The starting design is a 94-residue minibinder that rests an N-terminal loop and two helices against its target, a glycosyltransferase family 2 protein from Glutamicibacter arilaitensis.

Target sequence: MRKAVKSTMTLIPGRISVVIPAYNQEAYICDALSSLVRQKLGRWELEVLVVDDASDDQTAALVRSYQDQLPGLKLISLTENAGVSAARNAGLEQATGEYFTFLDPDDWYSPSTWKRWPNP

Starting binder sequence: SLPMLISADYYAKREYEELKEAVKELIKEVKKALKEKDKKALRKLYKLARYYRINFNGLKRVMKKYGVKLDVSELEKLFKELDKLIKKVKKALQ

Structure prediction before any mutation:
Amino acid sequence: MRKAVKSTMTLIPGRISVVIPAYNQEAYICDALSSLVRQKLGRWELEVLVVDDASDDQTAALVRSYQDQLPGLKLISLTENAGVSAARNAGLEQATGEYFTFLDPDDWYSPSTWKRWPNP
Amino acid sequence: SLPMLISADYYAKREYEELKEAVKELIKEVKKALKEKDKKALRKLYKLARYYRINFNGLKRVMKKYGVKLDVSELEKLFKELDKLIKKVKKALQ
Repeated sequence: MRKAVKSTMTLIPGRISVVIPAYNQEAYICDALSSLVRQKLGRWELEVLVVDDASDDQTAALVRSYQDQLPGLKLISLTENAGVSAARNAGLEQATGEYFTFLDPDDWYSPSTWKRWPNP
Repeated sequence: SLPMLISADYYAKREYEELKEAVKELIKEVKKALKEKDKKALRKLYKLARYYRINFNGLKRVMKKYGVKLDVSELEKLFKELDKLIKKVKKALQ
């Protein structure tokens, strides 16, 4: 249980937060997200956080189209392009998983990536 | 292959060192643009200074959230110097 001090953060055991910083990645973002849809998670839970660094292409719309396929997907929209490091930090500020990692929007995971991890 | 989970300490140290070097270079470029009275460069560098401040503030919040203890005093000093230069930039752009 949290203390009365609100500065204490509780991370959720068994959850991995995948932070995806994205700026004008309409050409690649669907492949990255599809690779996460296909993950065989075992006992792990994924929290997928896409941070849209004020894209002016179809990046955000494409991300929103995945919300039904990735129930834990969160889209964090920044109001101005502040760069990849600011986007990563914004994602980590909202992350709730025991562990975190980054996935660049032009990269992807194999289907069994997290099945090999120890149980939570 | 398995994804690499990232320790918050490792992430914060790498981001800190990169940002520190970026701010050092920004200070140098602002001084040059002020000397040359290059208003187009000054507008770009003013925006970049804002972005580096946002990045640093975000990094400090991440460090607090994950309990990372890293001495950031050198970067605080660099931002103090940058803030003084940015006041000159704002005057030059009036």

The binder's loop runs alongside the target strand spanning Tyr99 to Phe102. Helix 1 reaches the target's Ser85, Asn89, Leu92 and the strand's phenylalanines, while helix 2 follows the surface from Glu80 to Ala95.

All structures and outcomes here are computed, so experiments might show different effects on binding. Each candidate is made from, and compared with, the best design so far, called the reference. Replacements are always in the binder, and the residues they contact belong to the target.

## Candidate 1: position 50

Arg50, in helix 2, forms a salt bridge with the target's Glu80. What happens on changing Arg50 to Met?

Prediction: The ranking is about level, and the reference stays. Methionine is uncharged and finds no lasting contact, so the salt bridge seems to contribute little, as is common for ion pairs exposed to water.

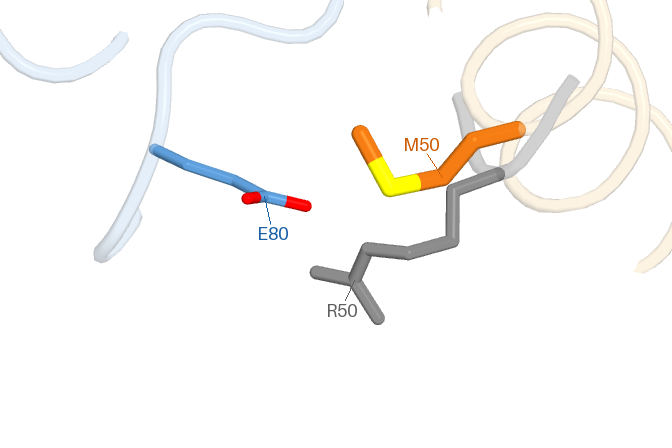
Arg50 to Met near Glu80, with the old side chain gray, the new one orange and target residues blue. These views use one predicted model apiece and draw its polar contacts as dashes; a bond that most other predictions lack is treated as absent in the text.

## Candidate 2: position 51

Tyr51, in helix 2, lies against Ala82 and hydrogen-bonds to the backbone of Asn81. How does Tyr51 to Arg fare?

Prediction: It ranks better and becomes the reference. Arginine keeps the Ala82 contact without the hydrogen bond, and the binder's Ile54 now meets Glu80. A flexible, positive side chain may suit this loop, with its acidic Glu80, although no new salt bridge appears.

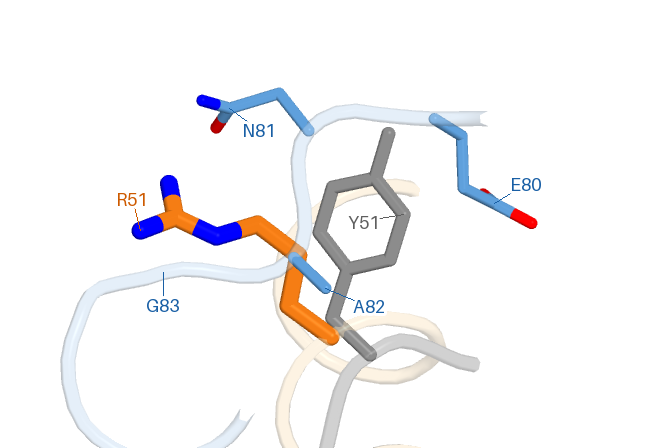
Tyr51 to Arg beside the target's Glu80, Asn81, Ala82 and Gly83.

## Candidate 3: positions 3 and 58

Pro3, in the loop, nestles against Tyr109, Thr113, Trp114 and Trp117, while Gly58 in helix 2 only grazes Asn89 and Glu93. What follows from Pro3 to His with Gly58 to Asn?

Prediction: This candidate ranks far worse. No reliable binding pose emerges, so there are no new contacts to read. Histidine may disturb the aromatic packing, or asparagine may crowd the target helix; the pair cannot be separated.

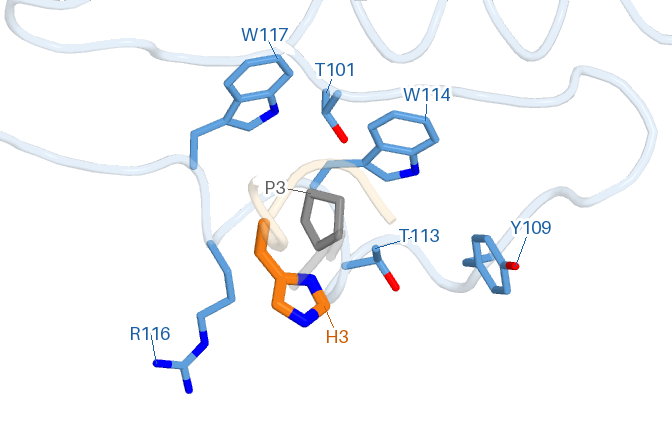
Pro3 to His among the target's Tyr109, Thr113, Trp114 and Trp117.

## Candidate 4: positions 2 and 51

Leu2, in the loop, just brushes Arg116, and Arg51 rests on Ala82. Where do Leu2 to Tyr and Arg51 to Lys leave the design?

Prediction: They leave it about where it was, and neither is kept. Tyrosine only skims Trp117, while lysine holds Ala82 and hydrogen-bonds to Asn81. Either long, positive side chain seems acceptable at 51, unless the two replacements offset each other.

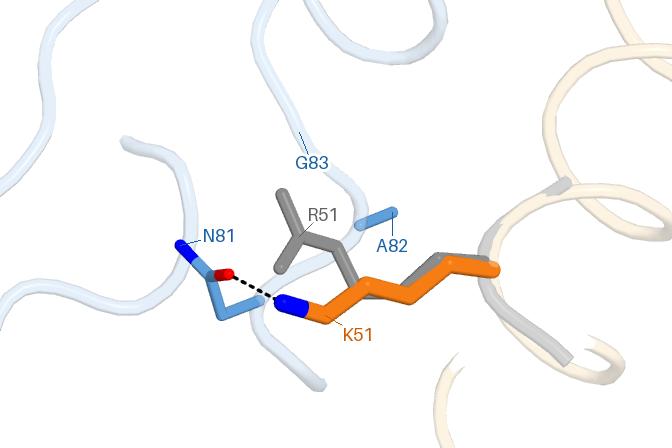
Arg51 to Lys next to the target's Asn81, Ala82 and Gly83.

## Candidate 5: positions 58 and 59

Gly58 sits lightly against Asn89 and Glu93, and its helix neighbour Leu59 scarcely reaches Asn89. What comes of Gly58 to Arg with Leu59 to Ser?

Prediction: The pair ranks far worse. Arginine meets Asn89 and Ala90 and forms a salt bridge with Glu93, while serine remains marginal. The binder's Tyr11 and Asn55 gain packing, but the backbone hydrogen bond from Asn55 to Asn89 disappears. Added bulk may disturb the fit between helices, or losing leucine may weaken the binder's core.

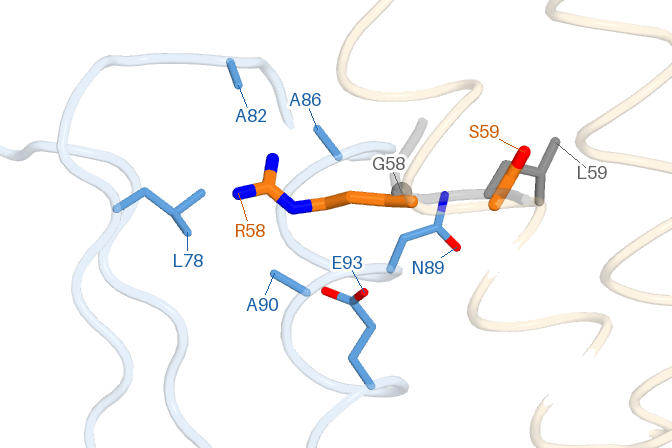
Gly58 to Arg and Leu59 to Ser facing the target's Ala86, Asn89, Ala90 and Glu93.

## Candidate 6: positions 4 and 6

In the reference's loop, the backbone of Met4 hydrogen-bonds to Thr101, and Ile6 leans on Phe100 and Phe102. How does the design respond to Met4 to Pro with Ile6 to Val?

Prediction: It ranks better, and both replacements carry forward. Pro4 keeps the Thr101 bond, and Val6 touches both rings. Two contacts seen in the starting design return: the backbone pairing of position 6 with Phe100, and Ala8 against that same residue. Proline may stiffen the loop and valine favors an extended backbone, but neither can be credited alone.

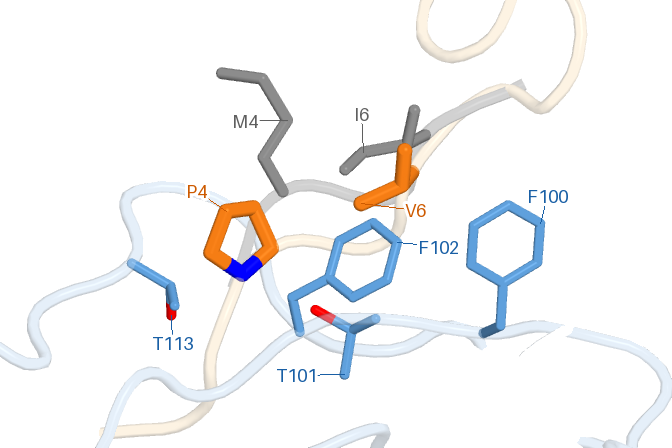
Met4 to Pro and Ile6 to Val along the target's Phe100, Thr101 and Phe102.

## Candidate 7: position 2

Leu2 now lies against Trp117. Does Leu2 to Met change anything?

Prediction: The ranking hardly moves, so leucine stays. Methionine keeps Trp117 and also reaches Leu36. Both side chains are hydrophobic, and an extra contact near the chain's end apparently counts for little.

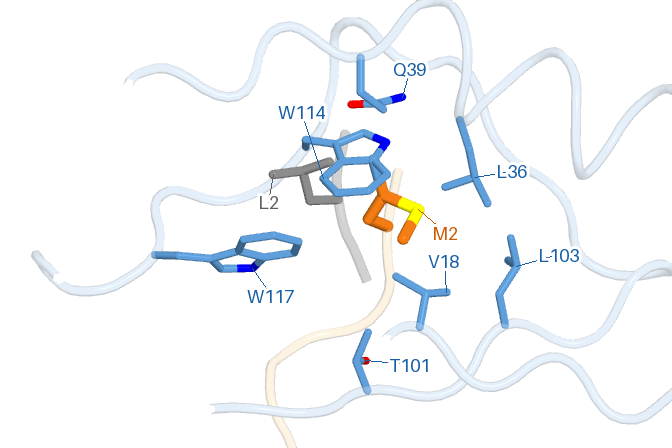
Leu2 to Met near the target's Leu36, Trp114 and Trp117.

## Candidate 8: position 6

Val6 pairs its backbone with Phe100 and presses on Phe100 and Phe102. What is the effect of Val6 to Leu?

Prediction: Leucine ranks worse. It makes the same contacts, so they do not explain the drop. Perhaps valine, smaller and branched closer to the backbone, better suits a strand-like shape against these rings.

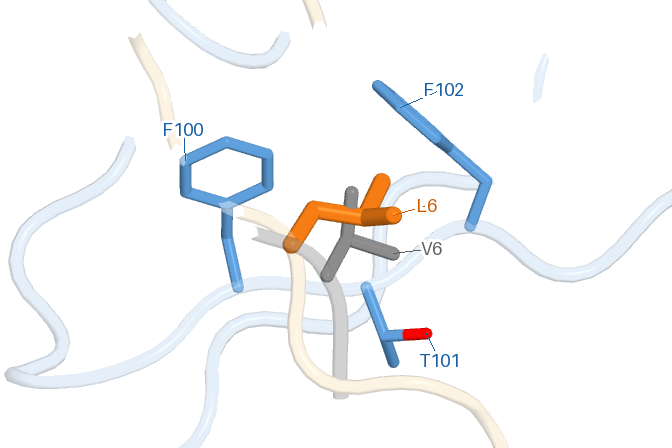
Val6 to Leu against the target's Phe100, Thr101 and Phe102.

## Candidate 9: position 1

Ser1, at the tip of the loop, makes only glancing contact with Gln39. How does Ser1 to Asn compare?

Prediction: The two come out roughly even, and serine remains. Asn1 forms a backbone hydrogen bond to Gln39 and meets Trp114, while the binder's Pro4 gains Lys115. The terminus may be too mobile for these contacts to matter.

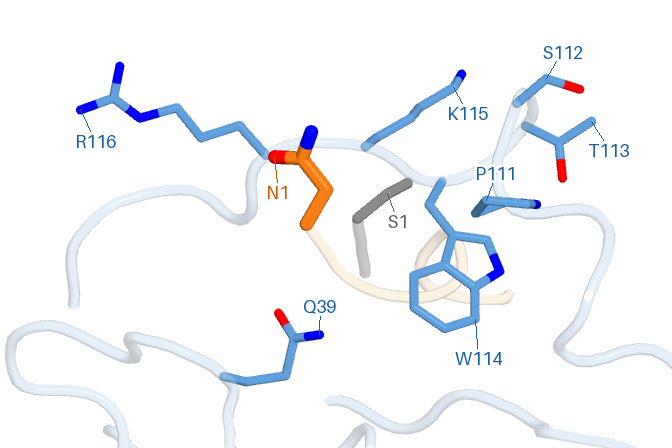
Ser1 to Asn near the target's Gln39, Trp114 and Lys115.

## Candidate 10: position 57

Asn57, in helix 2, has no consistent contact with the target. What does Asn57 to Asp do?

Prediction: The ranking is essentially unchanged, as is the reference. Aspartate also stays clear of the target, so its charge probably has little to act on.

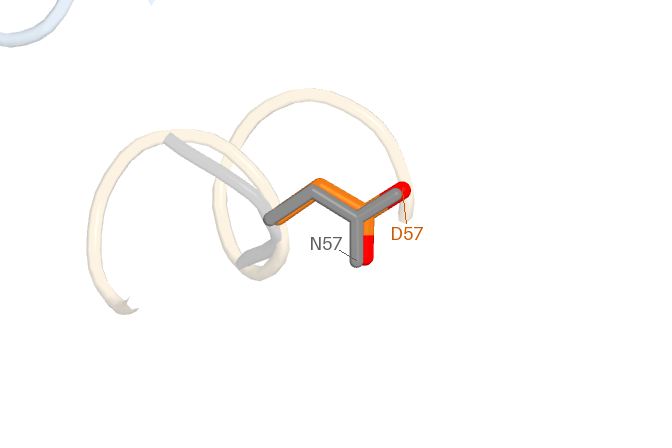
Asn57 to Asp, with no target residue near enough to draw.

## Candidate 11: position 8

Ala8, in helix 1, sits against Phe100. What happens with Ala8 to Lys?

Prediction: The design ranks worse. Lysine still meets Phe100, and the binder's Leu2, Tyr11 and Tyr66 gain contacts. However, Val6 loses Phe102, Tyr11 loses Arg88, and Asn55 loses its backbone bond to Asn89. The long side chain probably unsettles its neighbours' fit.

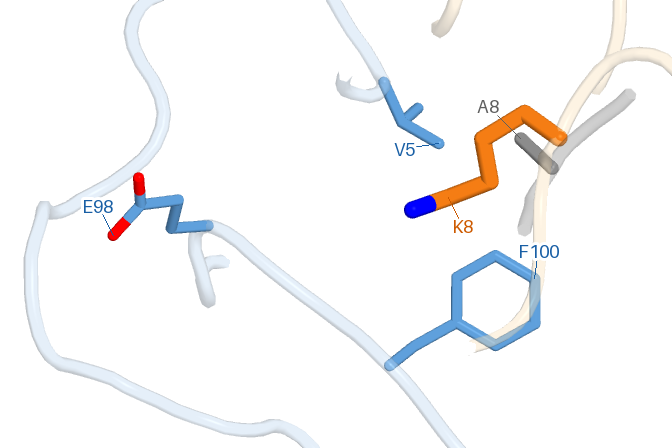
Ala8 to Lys beside the target's Val5, Glu98 and Phe100.

## Candidate 12: position 8

The reference still has Ala8 against Phe100. How does Ala8 to Val turn out?

Prediction: Valine also ranks worse. It touches Phe100, but the pose shifts. Although the binder's Leu2 and Tyr66 gain packing, Pro4 and Val6 lose their backbone bonds to the strand, and Val6 leaves Phe102. Taken with lysine, this suggests little room beyond alanine's methyl group.

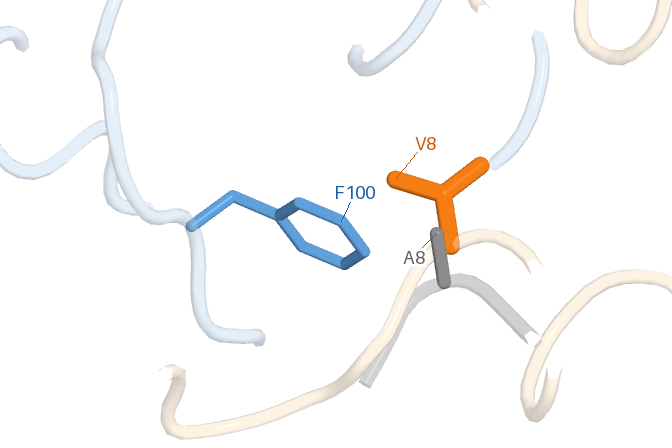
Ala8 to Val against the target's Phe100.

## Candidate 13: positions 4 and 62

Pro4 bonds through its backbone to Thr101, and Val62 in helix 2 rests on Asn89 and Leu92. What results from Pro4 to Glu with Val62 to Thr?

Prediction: The result ranks far worse. The pose moves, with Glu4 pairing with the backbone of the target's Arg2 and Ala4 and forming a salt bridge with Lys3. Thr62 hydrogen-bonds to Asn89 but gives up Leu92. The binder's Val6 loses its strand pairing, and Ala8 leaves Phe100. A diverted loop, lost hydrophobic packing or both could be responsible.

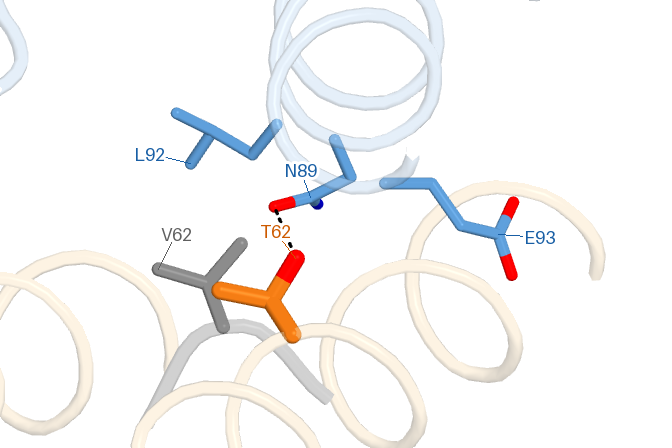
Val62 to Thr facing the target's Asn89, Leu92 and Glu93.

## Candidate 14: positions 11 and 66

Tyr11, in helix 1, contacts Arg88, Leu92 and Phe102 and hydrogen-bonds to Asn89. Tyr66, in helix 2, covers Leu11 and Phe100. How do Tyr11 to Phe and Tyr66 to Leu fare together?

Prediction: Together they rank far worse. Phe11 meets Val5, Leu92, Phe100 and Phe102 but lacks the hydroxyl to bond with Asn89, and Leu66 retains only Phe100. The binder shifts, and its loop loses the backbone bonds to the strand. Either tyrosine, or both, may help fix the pose.

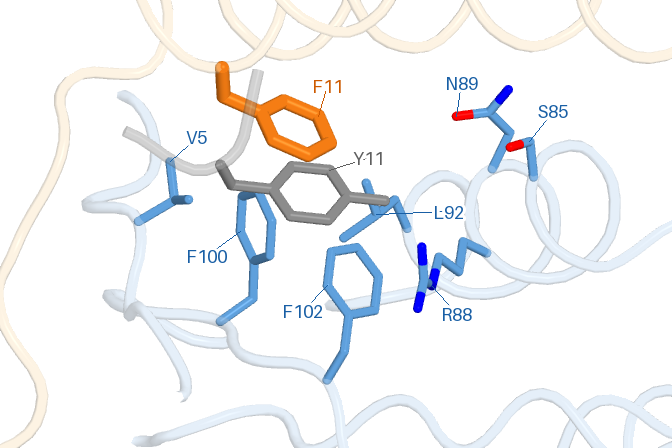
Tyr11 to Phe amid the target's Arg88, Asn89, Leu92, Phe100 and Phe102.

## Candidate 15: positions 6 and 15

Val6 holds Phe100 and Phe102, while Glu15 in helix 1 hydrogen-bonds to Ser85. Where does Val6 to Trp with Glu15 to Gln land?

Prediction: It ranks worse than the reference. Tryptophan keeps valine's contacts and adds Thr101, and glutamine preserves the Ser85 bond, so no lost contact accounts for the decline. Bulk at 6 would fit the leucine result, but removing the charge at 15 could also matter.

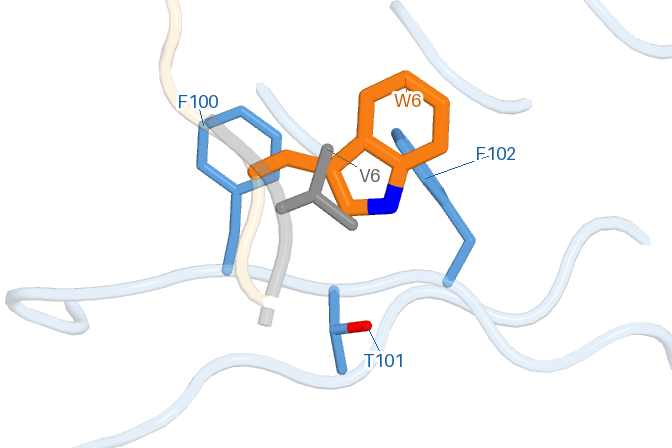
Val6 to Trp over the target's Phe100, Thr101 and Phe102.

## Candidate 16: positions 6 and 68

Val6 lies along the strand at Phe100 and Phe102, whereas Val68, in a loop after helix 2, has no regular target partner. What about Val6 to Glu with Val68 to Ile?

Prediction: This combination ranks worse. Glu6 retains the backbone pairing and both rings, and Ile68 stays off the target, but the binder's Tyr11 loses Arg88. A carboxylate beside phenylalanines is a plausible liability, though its effect is not isolated.

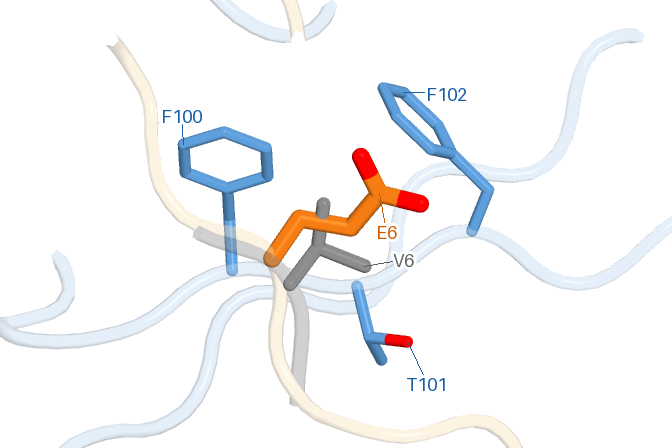
Val6 to Glu beside the target's Phe100, Thr101 and Phe102.

## What this target wants

The best design is candidate 6, carrying Met4 to Pro, Ile6 to Val and Tyr51 to Arg. It ranks far better than the start, and its interface is predicted with confidence.

Final binder sequence: SLPPLVSADYYAKREYEELKEAVKELIKEVKKALKEKDKKALRKLYKLARRYRINFNGLKRVMKKYGVKLDVSELEKLFKELDKLIKKVKKALQ

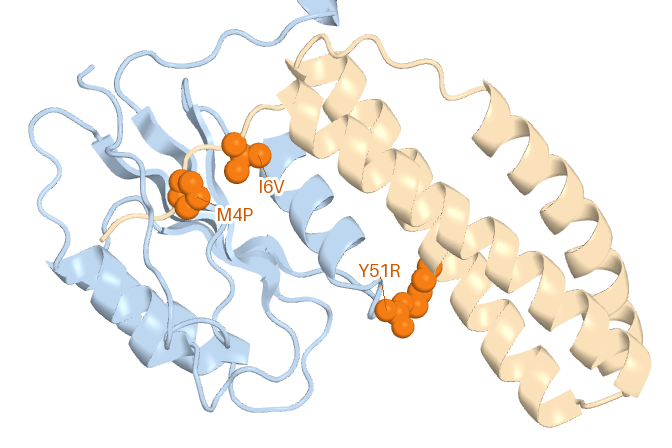
The final complex, with the target pale blue, the binder pale orange and the side chains that differ from the start as orange spheres.

The predictions favor a binder loop paired with the target strand, with Pro4 at Thr101, a compact hydrophobic Val6 on Phe100 and Phe102, and a small Ala8 against Phe100. They also favor a long, positive side chain at 51, beside Ala82.

Tyr11 offers both a ring for Leu92 and Phe102 and a hydroxyl for Asn89, while Val62 and Tyr66 extend the hydrophobic cover. These residues, like Pro3, Gly58 and Leu59, look worth keeping, though each was replaced only as part of a pair. The binder's Asn55, Arg61 and Lys65 add polar links to the target helix but were never varied. Positions 1, 2, 50 and 57 appear tolerant of the replacements tried.

The predictions argue against larger side chains at 6 and 8, probably against charge at 6 and bulk at 58, and against gaining new contacts at the expense of the loop's pairing with the strand.